Student: The site on this target, an antirestriction protein from Enterobacterales, includes the very last residue of the chain, an aspartate. The target sequence is: MNHSTKSAITMELVPDEQRLDFWFNHFGAVKGWVTFEVVIFTTMGQFCDEYHGGYWEYGVLSNGGAFIYPDINMDTLTLFNMHNCNEATMSQEAAGIAVCLILYSIWSFQTESEVMCERFYQLRDYASQHSESNAIFHLID
The starting binder is a nanobody: QLQLVESGGGLVQAGGSMRLSCAASRNIFFFSAGWHRQAPGKQRELVAKISNRRTDYADSVKGRFTISRDNTKNTVYLQMNSLKVEDTAVYYCAAEFPWLGLEYWGQGTQVTVSS

A model of the two together, with the target as the first chain:
Amino acid sequence: MNHSTKSAITMELVPDEQRLDFWFNHFGAVKGWVTFEVVIFTTMGQFCDEYHGGYWEYGVLSNGGAFIYPDINMDTLTLFNMHNCNEATMSQEAAGIAVCLILYSIWSFQTESEVMCERFYQLRDYASQHSESNAIFHLID
Amino acid sequence: QLQLVESGGGLVQAGGSMRLSCAASRNIFFFSAGWHRQAPGKQRELVAKISNRRTDYADSVKGRFTISRDNTKNTVYLQMNSLKVEDTAVYYCAAEFPWLGLEYWGQGTQVTVSS
Repeated sequence: MNHSTKSAITMELVPDEQRLDFWFNHFGAVKGWVTFEVVIFTTMGQFCDEYHGGYWEYGVLSNGGAFIYPDINMDTLTLFNMHNCNEATMSQEAAGIAVCLILYSIWSFQTESEVMCERFYQLRDYASQHSESNAIFHLID
Repeated sequence: QLQLVESGGGLVQAGGSMRLSCAASRNIFFFSAGWHRQAPGKQRELVAKISNRRTDYADSVKGRFTISRDNTKNTVYLQMNSLKVEDTAVYYCAAEFPWLGLEYWGQGTQVTVSS
């Protein structure tokens, strides 16, 4: 492997029959994990006026990370972060990454969990290679 | 609770260099971290600040001071070069998590620059 090339982090969708175990499998060691999904949904609604609920995809990353994102048949979503007043328009996957990064950072501090911190770094690394990395990191800065 | 402990201060001659360290008791990657200083009879002022994407410096130290962080050691550094007598102050480490309204400060370390 050359100094200038590195294996890309890949994402695989979790099949429908395995979704019930997703939160336990990836976050079960983190106190309060049973609330994570509903908080993500609520936060998306707070950041995005266009979001009114719907279907979500569940993704696992080749580096051990995990996240979710909306699949509500929209080309893009416009998110506004009221904490830093930044706005960005992005794909539904990128929107999920951004909201999850925000929440993983908060939960890592609140829970003091090494697992929660690891999930933040794993998703952040995926976000850094993402074609929409500028929009994601602008929103969450 | 988050504790910040500064080290590395002391006496240095003008033109010299000094490195300050701030050890955090917990991971502070998610925090904005920085250094402030307060000279006798003056207001506390921001010296340097580091977040995940940016560093910011006071005009009076640009080009001379460099802030950096090592997330694996939960430590923030201030490399101070070309020191001047007016850099004499107590230097405080601070960490902020504005999303939660949190702000933590160290107890400070004295830096004295003699001519």
How should I read the results?

Tutor: Every structure and binding effect here is a computed prediction, with no experiment behind it. Numbering is sequential along each chain. Each variant is compared with the template, meaning the best design so far.

Student: The starting binder has no reliable pose, so its P98, in CDR3, has no defined contacts. How does binding shift, if at all, with P98Q?

Tutor: Predicted binding shifts upward, and this variant becomes the template. The Q98 backbone hydrogen-bonds to target H83, and its side chain to the backbone of target D141. Proline restricts a loop and lacks a backbone NH, so glutamine may help through both loop shape and hydrogen bonding.

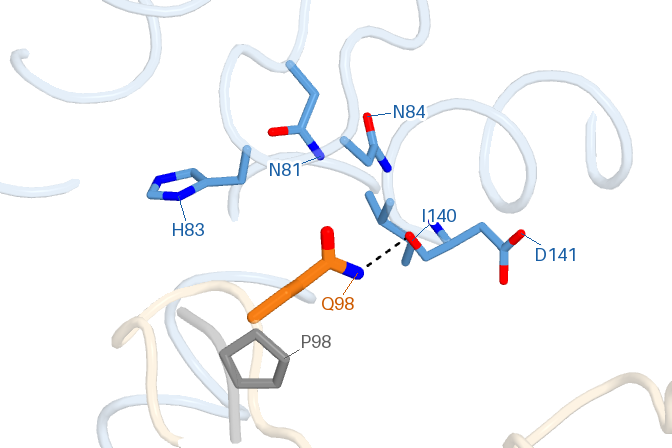
P98Q near target H83 and D141, with the old side chain gray, the new one orange and target residues blue. Each close-up shows one of several predicted models, with close polar atoms joined by dashes; some don't hold up in repeat predictions, and the text doesn't count them.

Student: Binder R54 in CDR2 forms a salt bridge with target D141. In CDR3, L100 rests on target I106 and F109, and L102 on F109. Could R54E, L100I and L102I together weaken the interaction?

Tutor: Yes, they are predicted to weaken it greatly, leaving no dependable pose. Glutamate may repel D141, and the isoleucines branch closer to the backbone, which may spoil the fit. Their effects can't be separated here.

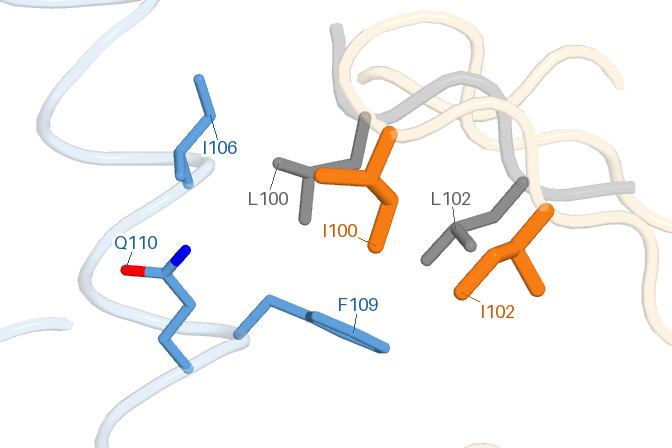
L100I and L102I beside target I106, F109 and Q110.

Student: Does L100W alone, enlarging the binder side chain against target I106 and F109, push affinity up or down?

Tutor: Far down, in the prediction. No convincing complex emerges, and the template keeps L100. Tryptophan is hydrophobic too, so its size or shape is the likelier problem.

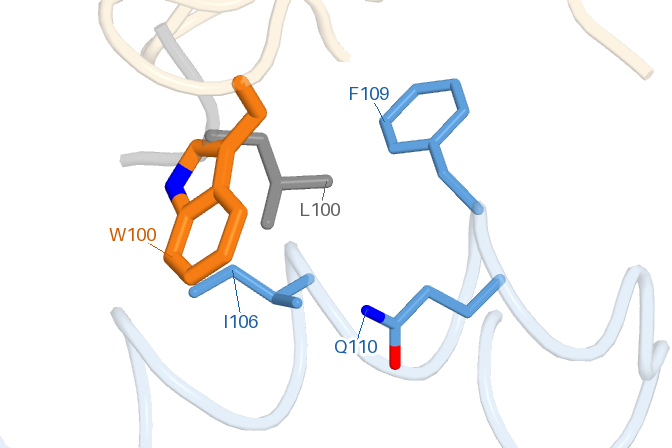
L100W beside target I106, F109 and Q110.

Student: Binder F29, in CDR1, touches target Y121. Does F29R, with R54G at the salt bridge and L100D at the I106 and F109 contact, make the binder less effective?

Tutor: Yes, it is expected to be much less effective, with no trustworthy pose. Losing the salt bridge and putting charges at nonpolar contacts could both contribute.

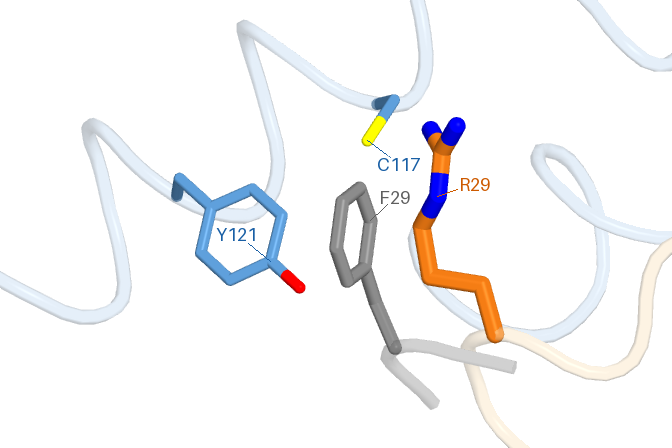
F29R near target C117 and Y121.

Student: Is L100Y, replacing that same leucine against target I106 and F109, a favorable mutation?

Tutor: No, it is computed to be strongly unfavorable, and the binder's placement becomes uncertain. Both aromatic replacements fail on their own, suggesting that this spot suits leucine's smaller, aliphatic shape.

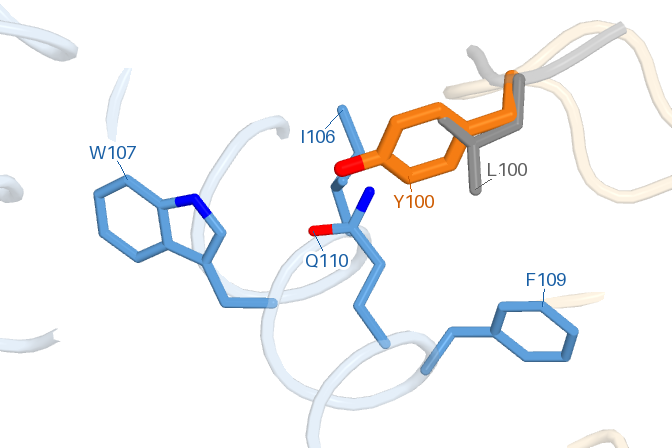
L100Y laid onto the earlier design's pose, near target I106, W107, F109 and Q110.

Student: Binder F31, in CDR1, also leans on target F109. How does binding shift with F31Y?

Tutor: Modelled binding drops steeply, and the pose is no longer reliable. Tyrosine adds only a hydroxyl, which may lack room or a hydrogen-bond partner, though the contacts don't establish that.

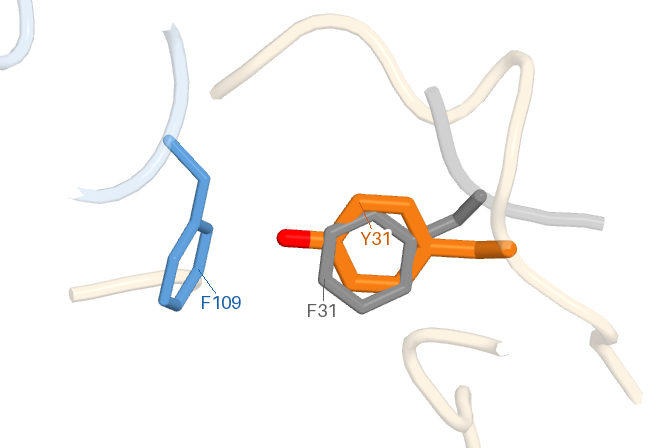
F31Y beside target F109.

Student: Binder R26, in CDR1, touches target F109 and E112, hydrogen-bonding to the F109 backbone and forming a salt bridge with E112. Binder Q98 bonds to target H83 and D141, and L102 touches target F109. Could R26H, Q98K and L102F weaken the interaction?

Tutor: Yes, severe weakening is predicted, with no settled pose. Histidine may not reach E112, lysine can't reproduce glutamine's amide, and phenylalanine may crowd F109. Any of these could be responsible.

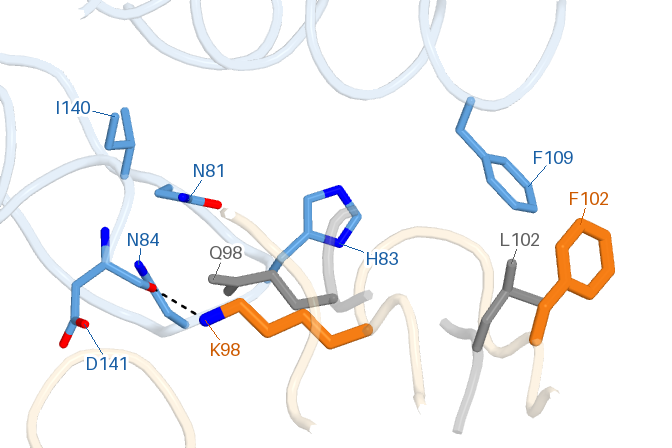
Q98K and L102F with target H83, F109, I140 and D141.

Student: Binder F30, in CDR1, lies against target S105, S108 and F120. R53, in CDR2, meets target F137, and W99, in CDR3, meets target H83, I102, I106 and I140. Do F30Y, R53E and W99S push affinity up or down?

Tutor: Predicted affinity goes sharply down, and no clear pose remains. Serine would give up most of tryptophan's packing surface, a plausible cause, but the added hydroxyl and reversed charge may matter too.

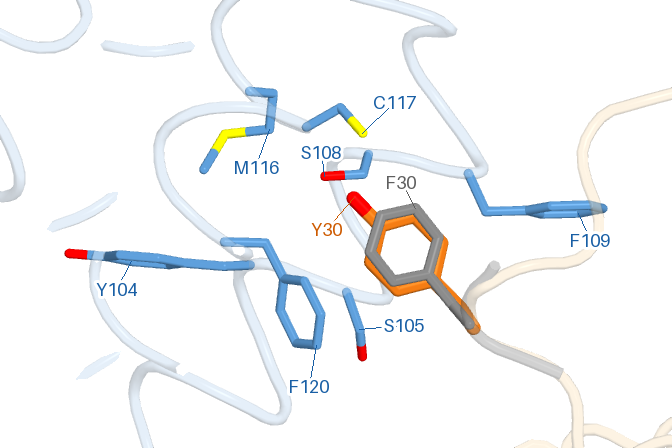
F30Y laid onto the earlier design's pose, near target S105, S108 and F120.

Student: Does F29L, replacing the binder ring that touches target Y121, make it less effective?

Tutor: Yes, it is modelled as less effective, so the template still carries only P98Q. L29 touches target F120 and R124 instead. Binder N27 picks up target Y121, binder F30 trades target S108 for I140, and the binder's N52 backbone bonds to target D141. Those contacts don't readily explain the loss, though the broader aromatic face may fit better.

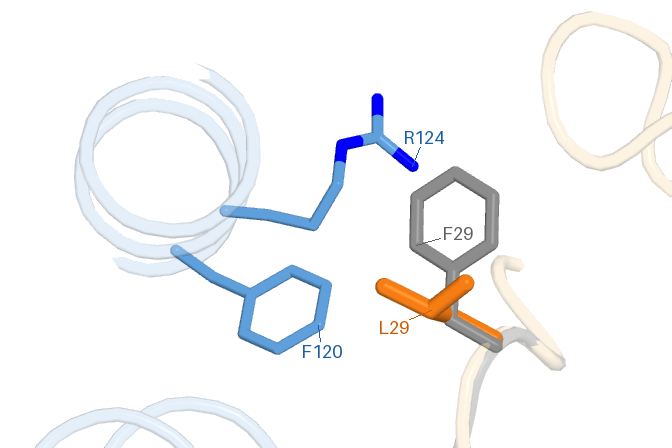
F29L near target F120 and R124, with the old binder laid onto the new pose.

Student: Is W99Y favorable, given that this binder tryptophan contacts target H83, I102, I106 and I140?

Tutor: Yes, the prediction is favorable, and W99Y joins P98Q in the template. Y99 still lies against H83, I102 and I106, and hydrogen-bonds to target N81 and the I140 backbone. Tyrosine seems to suit a hydrophobic spot with polar partners at its edge. Elsewhere, the backbones of binder N52 and R53 gain bonds to target D141, binder F30 trades target S108 for I140, and binder F29 loses its packing against target Y121.

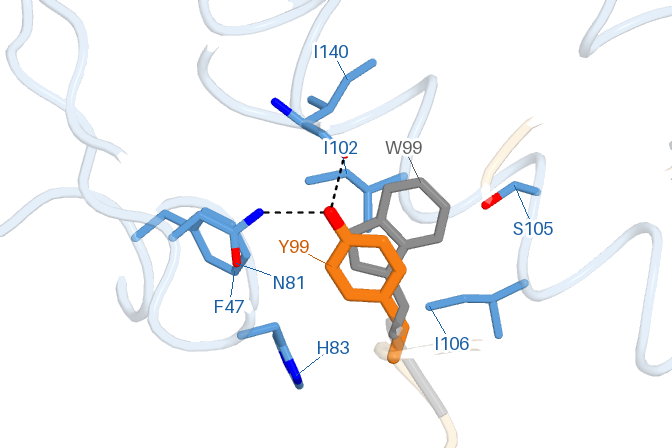
W99Y among target N81, H83, I102, I106 and I140.

Student: Binder F97, in CDR3, covers target S105, I106 and F109. How does binding shift with F97H?

Tutor: It is predicted to shift downward, so F97 stays. H97 only grazes S105 and I106. Binder F29 also loses target R124, and binder S51 and N52 lose their bonds to target D141. The smaller, more polar ring probably covers this helix poorly, loosening other loops too.

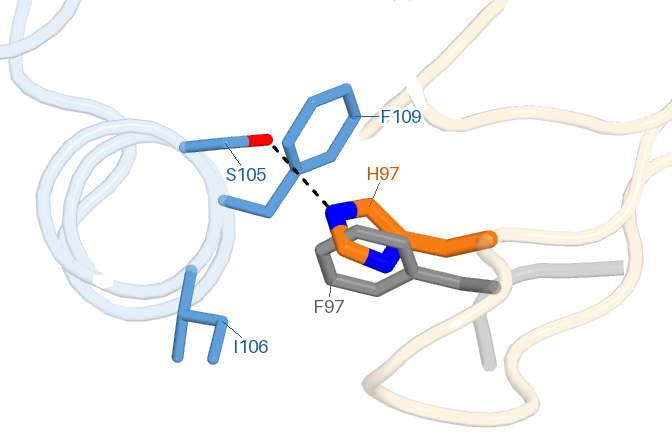
F97H beside target S105, I106 and F109.

Student: In CDR2, binder S51 and the N52 backbone hydrogen-bond to target D141, while binder Y104, in CDR3, touches target F109. Could S51Q, N52M and Y104V weaken the interaction?

Tutor: Unlikely; they are predicted to strengthen it, and all three enter the template. Q51 rests against D141, M52 keeps the backbone bond while reaching target F120 and I140, and V104 makes no lasting contact. Binder F29 regains target Y121, and F30 returns from target I140 to S108. Binder N27 loses a bond to Y121, and R53 its packing against D141. Methionine's new hydrophobic contacts could explain the gain, but this variant doesn't isolate them.

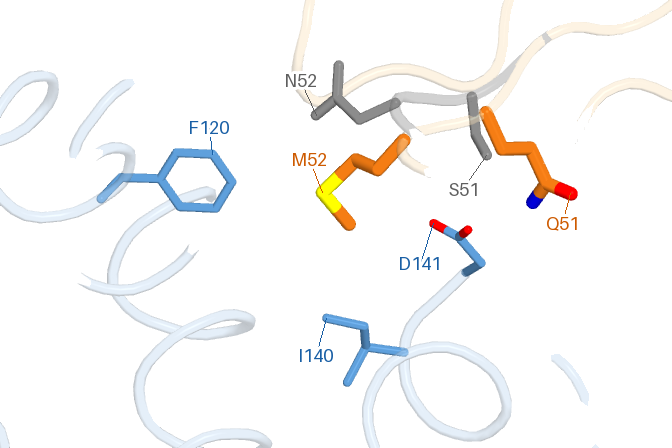
N52M and S51Q near target F120, I140 and D141, with the old binder laid onto the new pose.

Student: Does Q51S, reverting the binder glutamine that rests against target D141, push affinity up or down?

Tutor: Predicted affinity hardly moves, and the template keeps Q51. S51 restores the hydrogen bond to D141, so either contact seems adequate. The preceding gain therefore probably comes from N52M, Y104V or both.

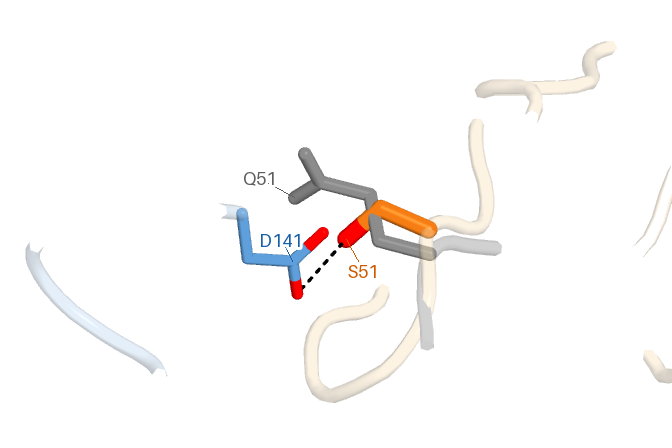
Q51S beside target D141.

Student: Binder F30 sits against target S105, S108 and F120. Does F30L make the binder less effective?

Tutor: No, it is expected to be about equally effective, and the template is unchanged. L30 touches target S105, F120 and I140. Binder F29 gains target S105 and S108 but loses R124, binder L2 reaches target F109, and binder M52 loses I140. Neighboring side chains seem to compensate for the smaller residue.

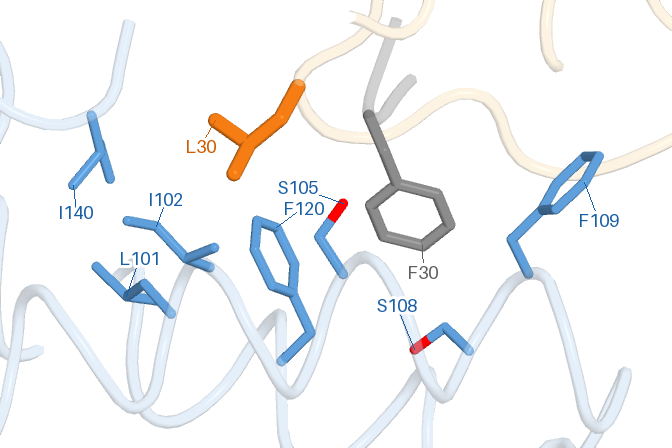
F30L among target S105, S108, F120 and I140.

Student: Binder F29 now touches target F120, Y121 and R124, and binder F97 touches target S105 and I106. Binder R53 lies against target F137, hydrogen-bonds to S133 and N134, and bonds to D141 through its backbone. Are F29I, R53I and F97S favorable together?

Tutor: No, they are computed to be highly unfavorable. I29 keeps F120 and Y121 but loses R124, I53 keeps only F137, and S97 has no stable contact. Lost aromatic packing and lost hydrogen bonds may both contribute, in unknown shares.

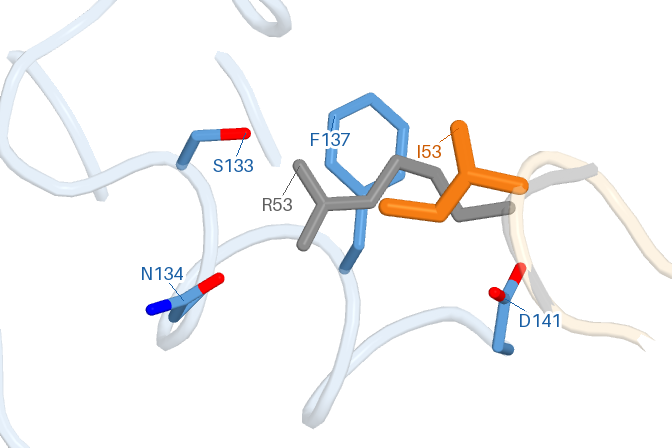
R53I near target S133, N134, F137 and D141.

Student: Which design comes out best overall?

Tutor: The one carrying S51Q, N52M, P98Q, W99Y and Y104V. It is predicted to bind far better than the start, with a confidently modelled interface. Its sequence is: QLQLVESGGGLVQAGGSMRLSCAASRNIFFFSAGWHRQAPGKQRELVAKIQMRRTDYADSVKGRFTISRDNTKNTVYLQMNSLKVEDTAVYYCAAEFQYLGLEVWGQGTQVTVSS

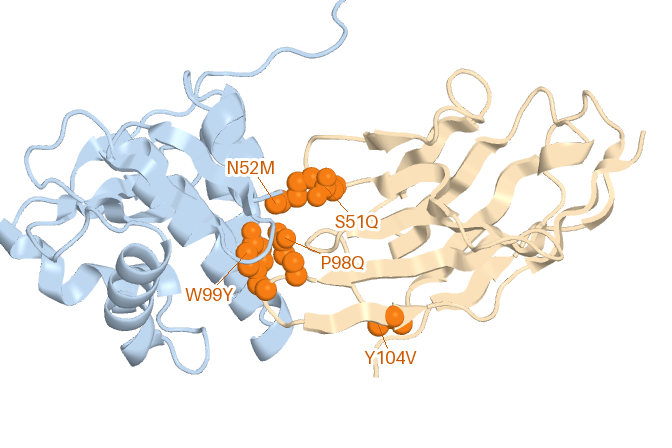
The whole final complex, with the target pale blue, the binder pale orange and side chains that differ from the start as orange spheres.

Student: What does this target want from a binder?

Tutor: The predictions favor closely fitted hydrophobic side chains along the target helix bearing S105, I106 and F109. On the binder, that means phenylalanine at 31 and 97 and leucine at 100, with L102 alongside. Around target F120, they favor phenylalanine over leucine at binder position 29, accept either at 30, and accommodate methionine at 52.

They also favor hydrogen bonds to target N81, H83 and the end of the chain, supplied by binder Q98 and Y99, each supported by a single mutation. Binder position 51 takes serine or glutamine. Binder R26 pairs with target E112, and binder R53 bonds to target S133 and N134, though neither arginine is changed alone.

The predictions argue against large aromatics at binder position 100, a hydroxyl on the ring at 31, and histidine at 97. Putting charges or serines at hydrophobic contacts also looks unfavorable, although that evidence comes only from combined mutations.